Interviewer: The target is a bacterial (R)-specific enoyl-CoA hydratase, with this sequence: MDGAVSGVPFAVGQRAEFRRTVTEADLVNFAGVSGDYNPLHTDVQYAGRSRFGERVAHGMLLGAYVSAVLGNRLPGPGAILLSCSLRFLRPTRVGDTVTVWVEVAGVREDKPVVTLRVGCTNQRDEPVVEGEAVCLWEPVEVR

The starting binder is: GEEEFLRRVEEAIREGMEEEGLDDEEVEEELERAFREMPREIIRDVREQGWALVVFIFRLKDGRLIMFRFNFERDGDDIDIDLKVEELS

Structure prediction before any mutation:
Amino acid sequence: MDGAVSGVPFAVGQRAEFRRTVTEADLVNFAGVSGDYNPLHTDVQYAGRSRFGERVAHGMLLGAYVSAVLGNRLPGPGAILLSCSLRFLRPTRVGDTVTVWVEVAGVREDKPVVTLRVGCTNQRDEPVVEGEAVCLWEPVEVR
Amino acid sequence: GEEEFLRRVEEAIREGMEEEGLDDEEVEEELERAFREMPREIIRDVREQGWALVVFIFRLKDGRLIMFRFNFERDGDDIDIDLKVEELS
Repeated sequence: MDGAVSGVPFAVGQRAEFRRTVTEADLVNFAGVSGDYNPLHTDVQYAGRSRFGERVAHGMLLGAYVSAVLGNRLPGPGAILLSCSLRFLRPTRVGDTVTVWVEVAGVREDKPVVTLRVGCTNQRDEPVVEGEAVCLWEPVEVR
Repeated sequence: GEEEFLRRVEEAIREGMEEEGLDDEEVEEELERAFREMPREIIRDVREQGWALVVFIFRLKDGRLIMFRFNFERDGDDIDIDLKVEELS
């Protein structure tokens, strides 16, 4: 049935990524937009006495980077996030460079739903975030 | 062990959902399933590095986007579980 197939333009193994150095401005801006002012992210003296020895990025700042790849690149414009699970494996600090990646893991035949593996690795090739996202593909046609 | 850890996680999920007024069986089942698949890894991470952080985000049928943020921390021989449930949209 033609109306039953998803017809999405994605294939298992398709991948997108971008690379970003985490800045102090990123921490400040994310605290502002999220309301997460945990002093581990915002207070140099407090974080200096912590187990991390300095401020660390919000785990969800990296989640926001994942969201950016999903929304901008793969699946891209028209993607609606249905669910996302993220496991945070290592802290990220100002000055770290992360590679944010997503990879198509599955495409449903009956619905326009795409499952992607997602994650971040740092400049030492260590995994920082790993997870999964499920997106509905619902692009809006524009000229 | 793993059974007691899972029982405490399930209790935290139930309490967090109740506190936020959420009654969504599919979300609850998915959270419980996810933790049944990886309790050993979380326990190991907390034991070795002192912490673990796991986040789930679900879009409910009514369109709301809900975040479940699990923060696990070593507390002696035990694991302290902190769940924060927030509406994102």

Designer: All structures and binding effects here are computed, not measured.

Interviewer: Would R59Y make the binder better?

Designer: Probably not; predicted binding is worse. The binder's Arg59, on its first strand, lies against target Ile80 and Leu82 and hydrogen-bonds to the backbone of Leu81 and Leu82. With tyrosine, no reliable bound arrangement emerges. A rigid ring may be a poor substitute for arginine's long, flexible chain.

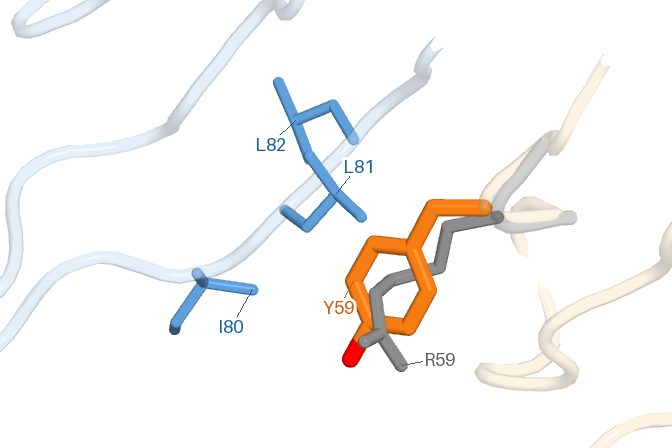
R59Y overlaid on the earlier pose near target Ile80, Leu81 and Leu82, with the old side chain gray, the new one orange and target residues blue. Throughout, dashed lines are the polar contacts of just the one model drawn; the text follows the consensus of the predictions, so the two can differ.

Interviewer: F58Y with L65W: good idea or bad idea for binding?

Designer: Bad idea; predicted binding drops. The binder's Phe58 rests against target Ser83, and its Leu65, on the second strand, grazes target Leu81. The variant's placement is uncertain. Either the added hydroxyl or the bulky tryptophan could be responsible.

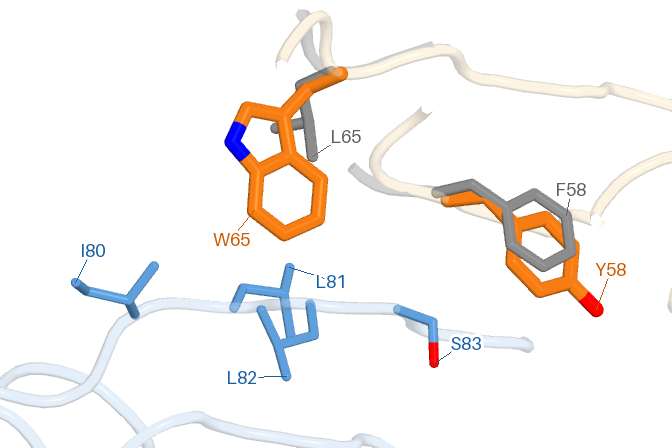
F58Y and L65W overlaid on the earlier pose, with target Ile80, Leu81, Leu82 and Ser83.

Interviewer: Does L65R bind the target more tightly than the best design so far?

Designer: No; binding is predicted to be weaker, with no convincing docked position. The edit puts a charge where leucine brushes the target's nonpolar Leu81, which is plausibly a poor match.

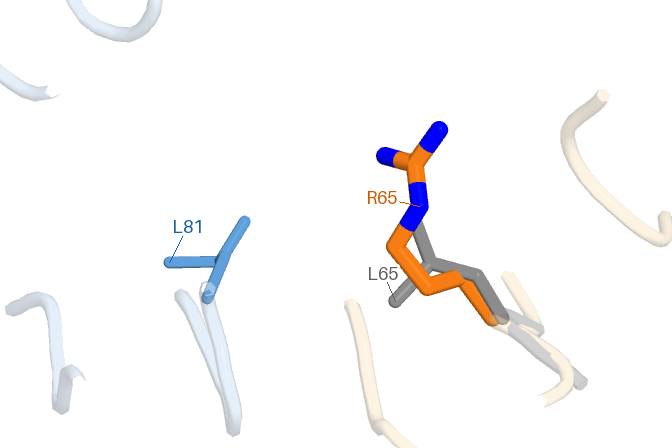
L65R overlaid on the earlier pose, beside target Leu81.

Interviewer: Would E11R and A34Q together improve the binder?

Designer: Probably not; the computed result is worse, and the binding position becomes unclear. Neither Glu11, on the binder's first helix, nor Ala34, on its second, has a steady target contact to lose, so the contacts don't explain it.

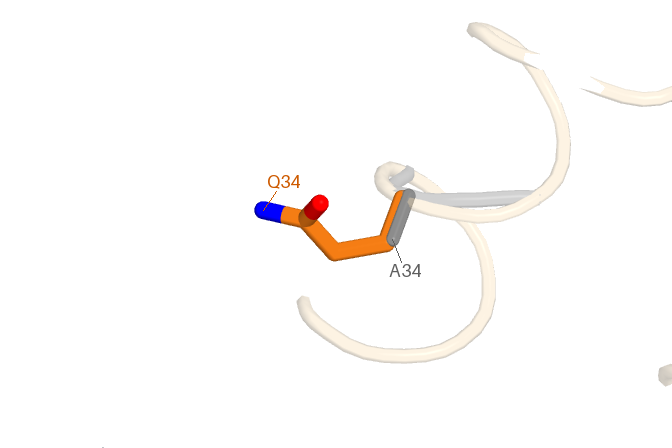
A34Q overlaid on the earlier pose, with no target residue close enough to draw.

Interviewer: Is E41Q a good or bad idea?

Designer: Bad; modelled binding falls. Glu41, on the binder's third helix, only just reaches target Arg87, and the glutamine variant has no dependable fit. Removing a negative charge near that arginine may weaken the attraction.

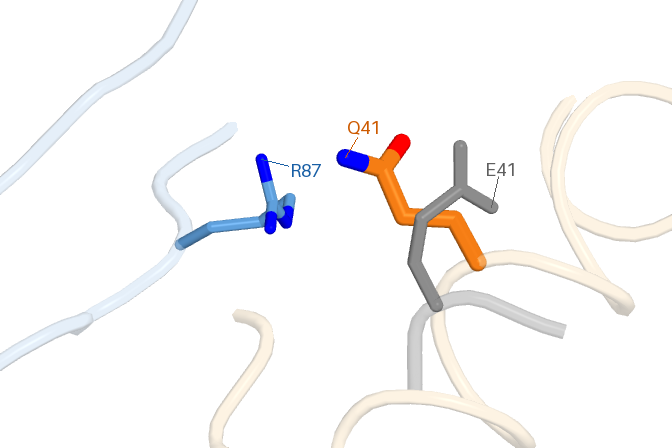
E41Q beside target Arg87.

Interviewer: Does L53Y bind more tightly?

Designer: No, it is expected to bind more weakly. Leu53, on the binder's first strand, touches target Phe88 and shares a backbone hydrogen bond with it. Tyrosine leaves the complex poorly defined, perhaps because its ring is too large there.

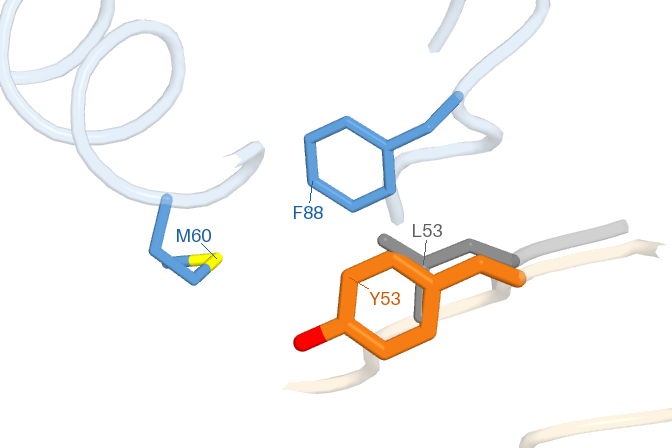
L53Y with target Met60 and Phe88.

Interviewer: Would V55L plus F56M help?

Designer: Probably not; the prediction is worse. The binder's Val55 nestles against target Met60 and Phe88 and bonds to the backbone of Leu86, while its Phe56 covers target Ser85. The variant finds no clear seat. Valine and phenylalanine both suit strands, so either replacement might unsettle this stretch.

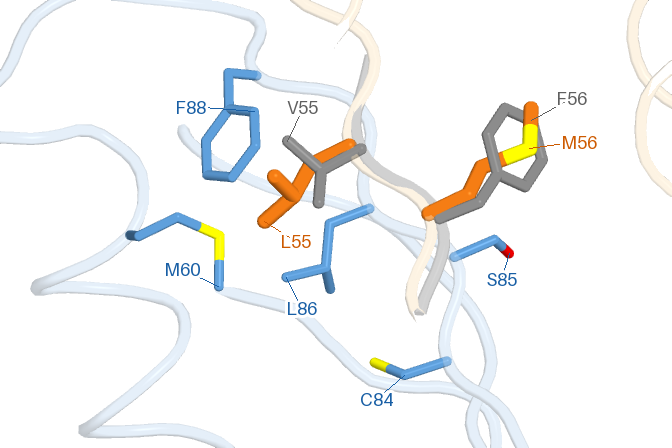
V55L and F56M overlaid on the earlier pose, with target Met60, Cys84, Ser85, Leu86 and Phe88.

Interviewer: L53E: good or bad for binding?

Designer: Good; predicted affinity rises sharply, and this becomes the best design so far. Like leucine, the binder's Glu53 hydrogen-bonds to target Phe88 through the backbone and lies against it. Glutamate's methylene groups can offer a nonpolar surface while its tip stays wet, but the unchanged contacts don't explain such a large gain.

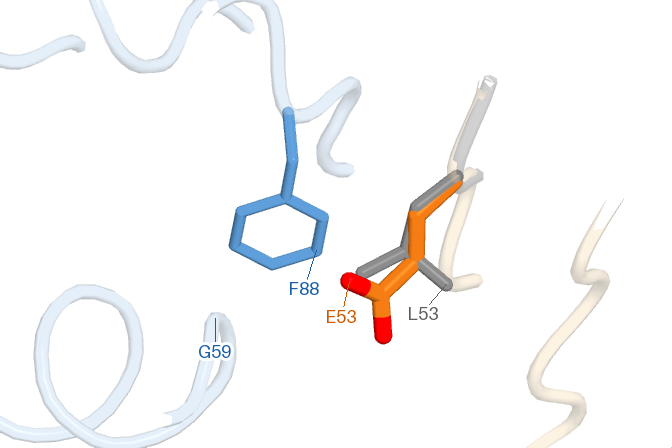
L53E with target Gly59 and Phe88.

Interviewer: Starting from there, do W51H and E53S give tighter binding?

Designer: No; computed binding is far weaker, without a trustworthy bound position. The binder's Trp51, on the first strand, spreads across target Arg51, Phe52, Phe88 and Arg90. Histidine offers less surface, and serine gives up most of Glu53's reach along Phe88. Either loss could matter.

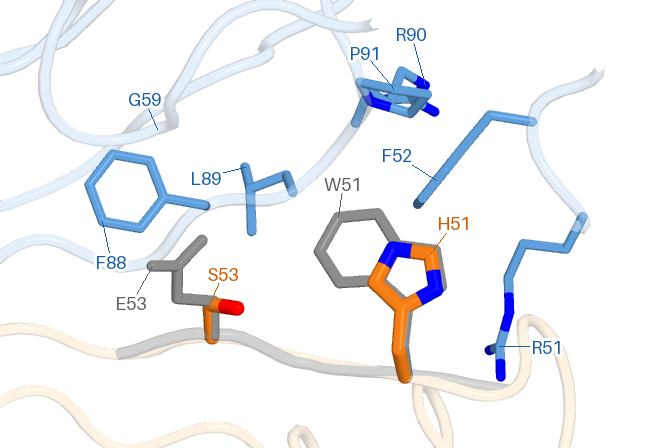
W51H and E53S overlaid on the earlier pose, with target Arg51, Phe52, Gly59, Phe88, Leu89, Arg90 and Pro91.

Interviewer: Would R69D make the binder better?

Designer: Probably not; it looks far worse in the prediction. Arg69, on the binder's second strand, forms a salt bridge with target Asp36, whereas aspartate makes no lasting contact. The edit both removes the bridge and brings like charges into the same region, which probably adds repulsion.

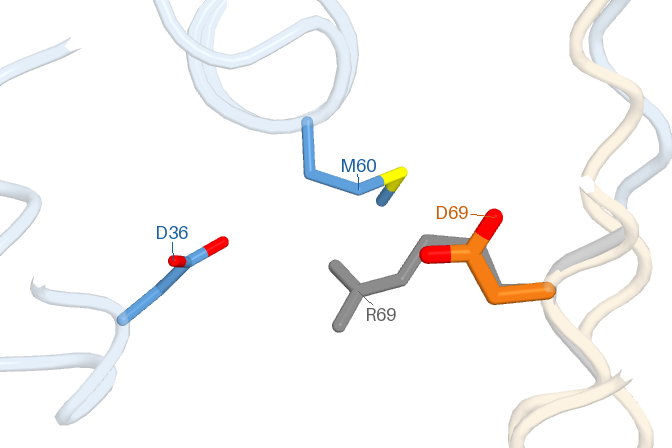
R69D with target Asp36 and Met60.

Interviewer: What about D45E with R59M, good idea or bad?

Designer: Bad; expected binding drops steeply, and the docking is unresolved. Asp45, on the binder's third helix, forms a salt bridge with target Arg87, and glutamate keeps the charge but changes its reach. Methionine at binder position 59 lacks arginine's hydrogen-bonding tip near target Leu81. That fits the tyrosine result, though this step can't separate the edits.

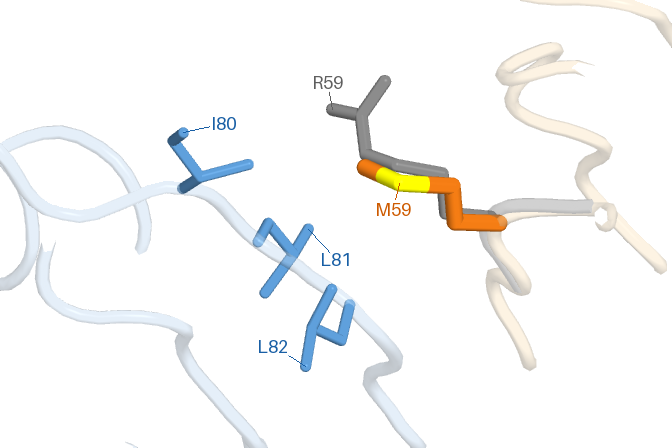
R59M overlaid on the earlier pose, with target Ile80, Leu81 and Leu82.

Interviewer: Does L65M bind more tightly than the best design so far?

Designer: No, predicted binding is essentially unchanged, so leucine stays. The binder's Met65 makes fuller contact with target Leu81, to no evident benefit. A flexible, nonpolar chain of similar size seems tolerable where arginine is not.

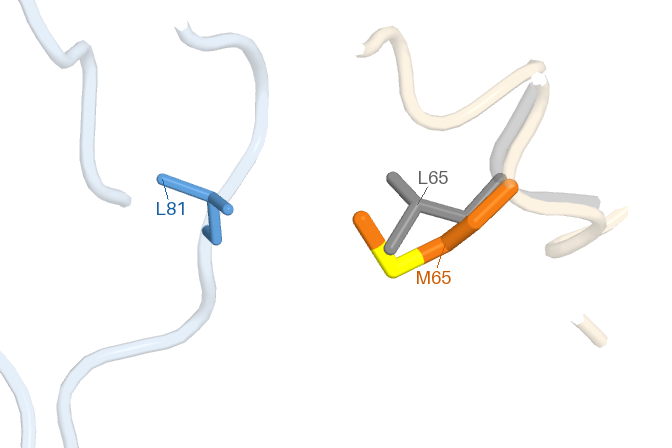
L65M beside target Leu81.

Interviewer: Would E32M and A34K improve it?

Designer: Probably, yes; modelled binding improves, and both edits join L53E in the best design so far. Both sit on the binder's second helix. Position 32 has no steady target contact before or after, but Lys34 gains a salt bridge to target Glu132 that alanine cannot make. Meanwhile, a bridge between binder Glu41 and target Arg87 disappears. The new charge pair is a plausible cause of the gain, but neither edit is tested alone.

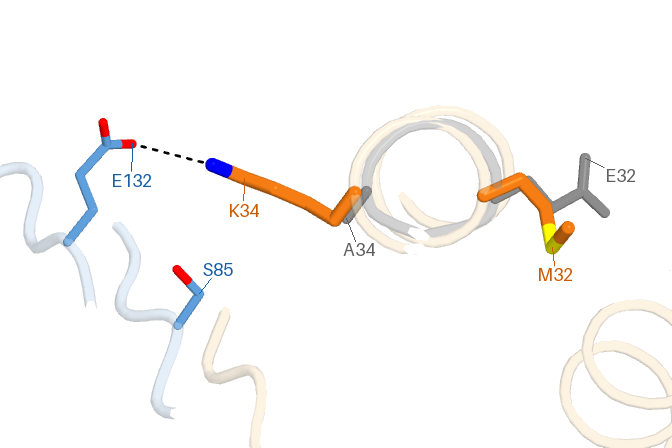
A34K and E32M, with target Ser85 and Glu132.

Interviewer: E26D with E87N: good or bad for binding?

Designer: Neither, really. Predicted binding holds steady, and the edits are not kept. Binder positions 26, on the second helix, and 87, on the third strand, make no sustained target contact with either the old or new side chains.

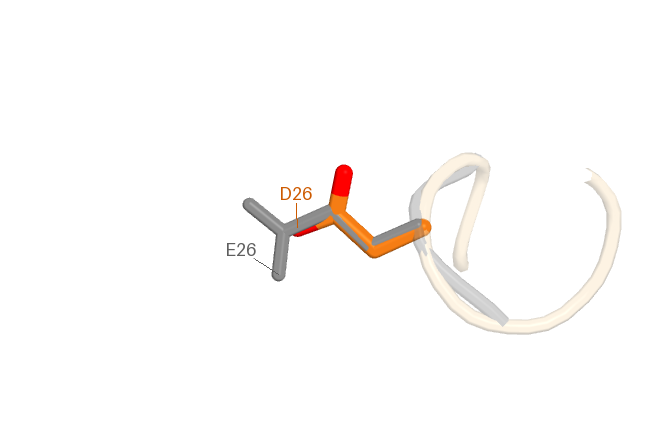
E26D, with no target residue close enough to draw.

Interviewer: Does D82N bind more tightly?

Designer: No, computed binding is about the same, so aspartate stays. Position 82, on the binder's third strand, doesn't steadily engage the target either way, and its charge seems to matter little.

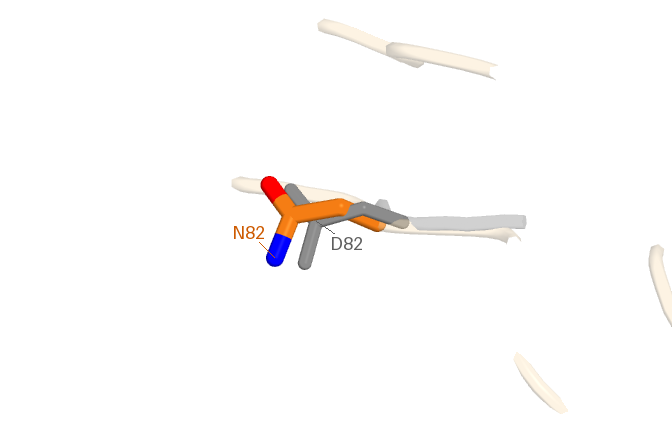
D82N, with no target residue close enough to draw.

Interviewer: Would L65M combined with R69Q make the binder better?

Designer: Probably not; the prediction looks unchanged, and neither edit is kept. The binder's Met65 again settles against target Leu81. Its Arg69 now only skims target Asp36, and glutamine loses that touch. The contrast with R69D suggests that a neutral residue is acceptable and a negative one is not, although the surrounding design differs too.

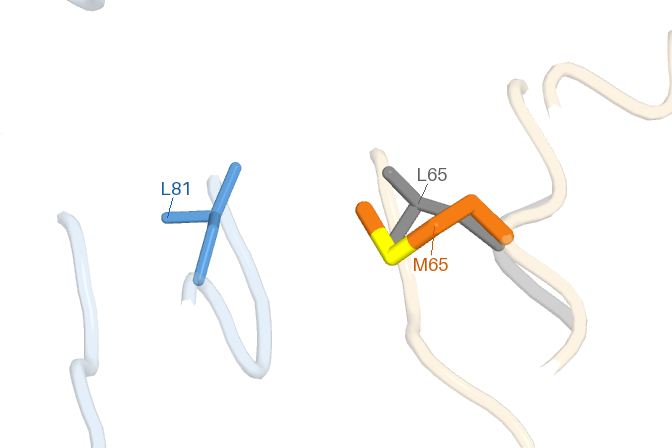
L65M beside target Leu81.

Interviewer: Which design is best overall?

Designer: The one carrying E32M, A34K and L53E. It is predicted to bind far better than the start, with a confidently modelled interface. Its sequence is: GEEEFLRRVEEAIREGMEEEGLDDEEVEEELMRKFREMPREIIRDVREQGWAEVVFIFRLKDGRLIMFRFNFERDGDDIDIDLKVEELS

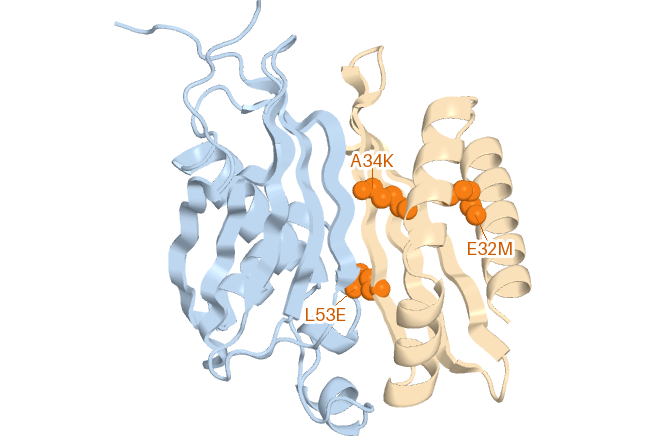
The whole final complex, with the target pale blue, the binder pale orange and side chains that differ from the start as orange spheres.

Interviewer: What does this target want from a binder?

Designer: The predictions favor a strand paired along the target's own, with backbone hydrogen bonds from binder positions 53, 55, 57 and 59 to target Phe88, Leu86, Cys84 and Leu82. Glutamate at 53 is the clearest single gain, and arginine looks worth keeping at 59. The favored design also has a broad aromatic at 51, a compact valine at 55 and phenylalanines at 56 and 58, though these are only changed in paired edits. Its Val55 and Met67 supply nonpolar cover for target Met60.

Around that strand, the predictions favor complementary charges: binder Lys34 with target Glu132, binder Asp45 with target Arg87, and binder Glu73 with target Arg51. At binder position 65, leucine or methionine suits target Leu81. They argue against tyrosine at binder positions 53 or 59, arginine at 65, glutamine at 41, and especially a negative charge at 69, near the target's Asp36.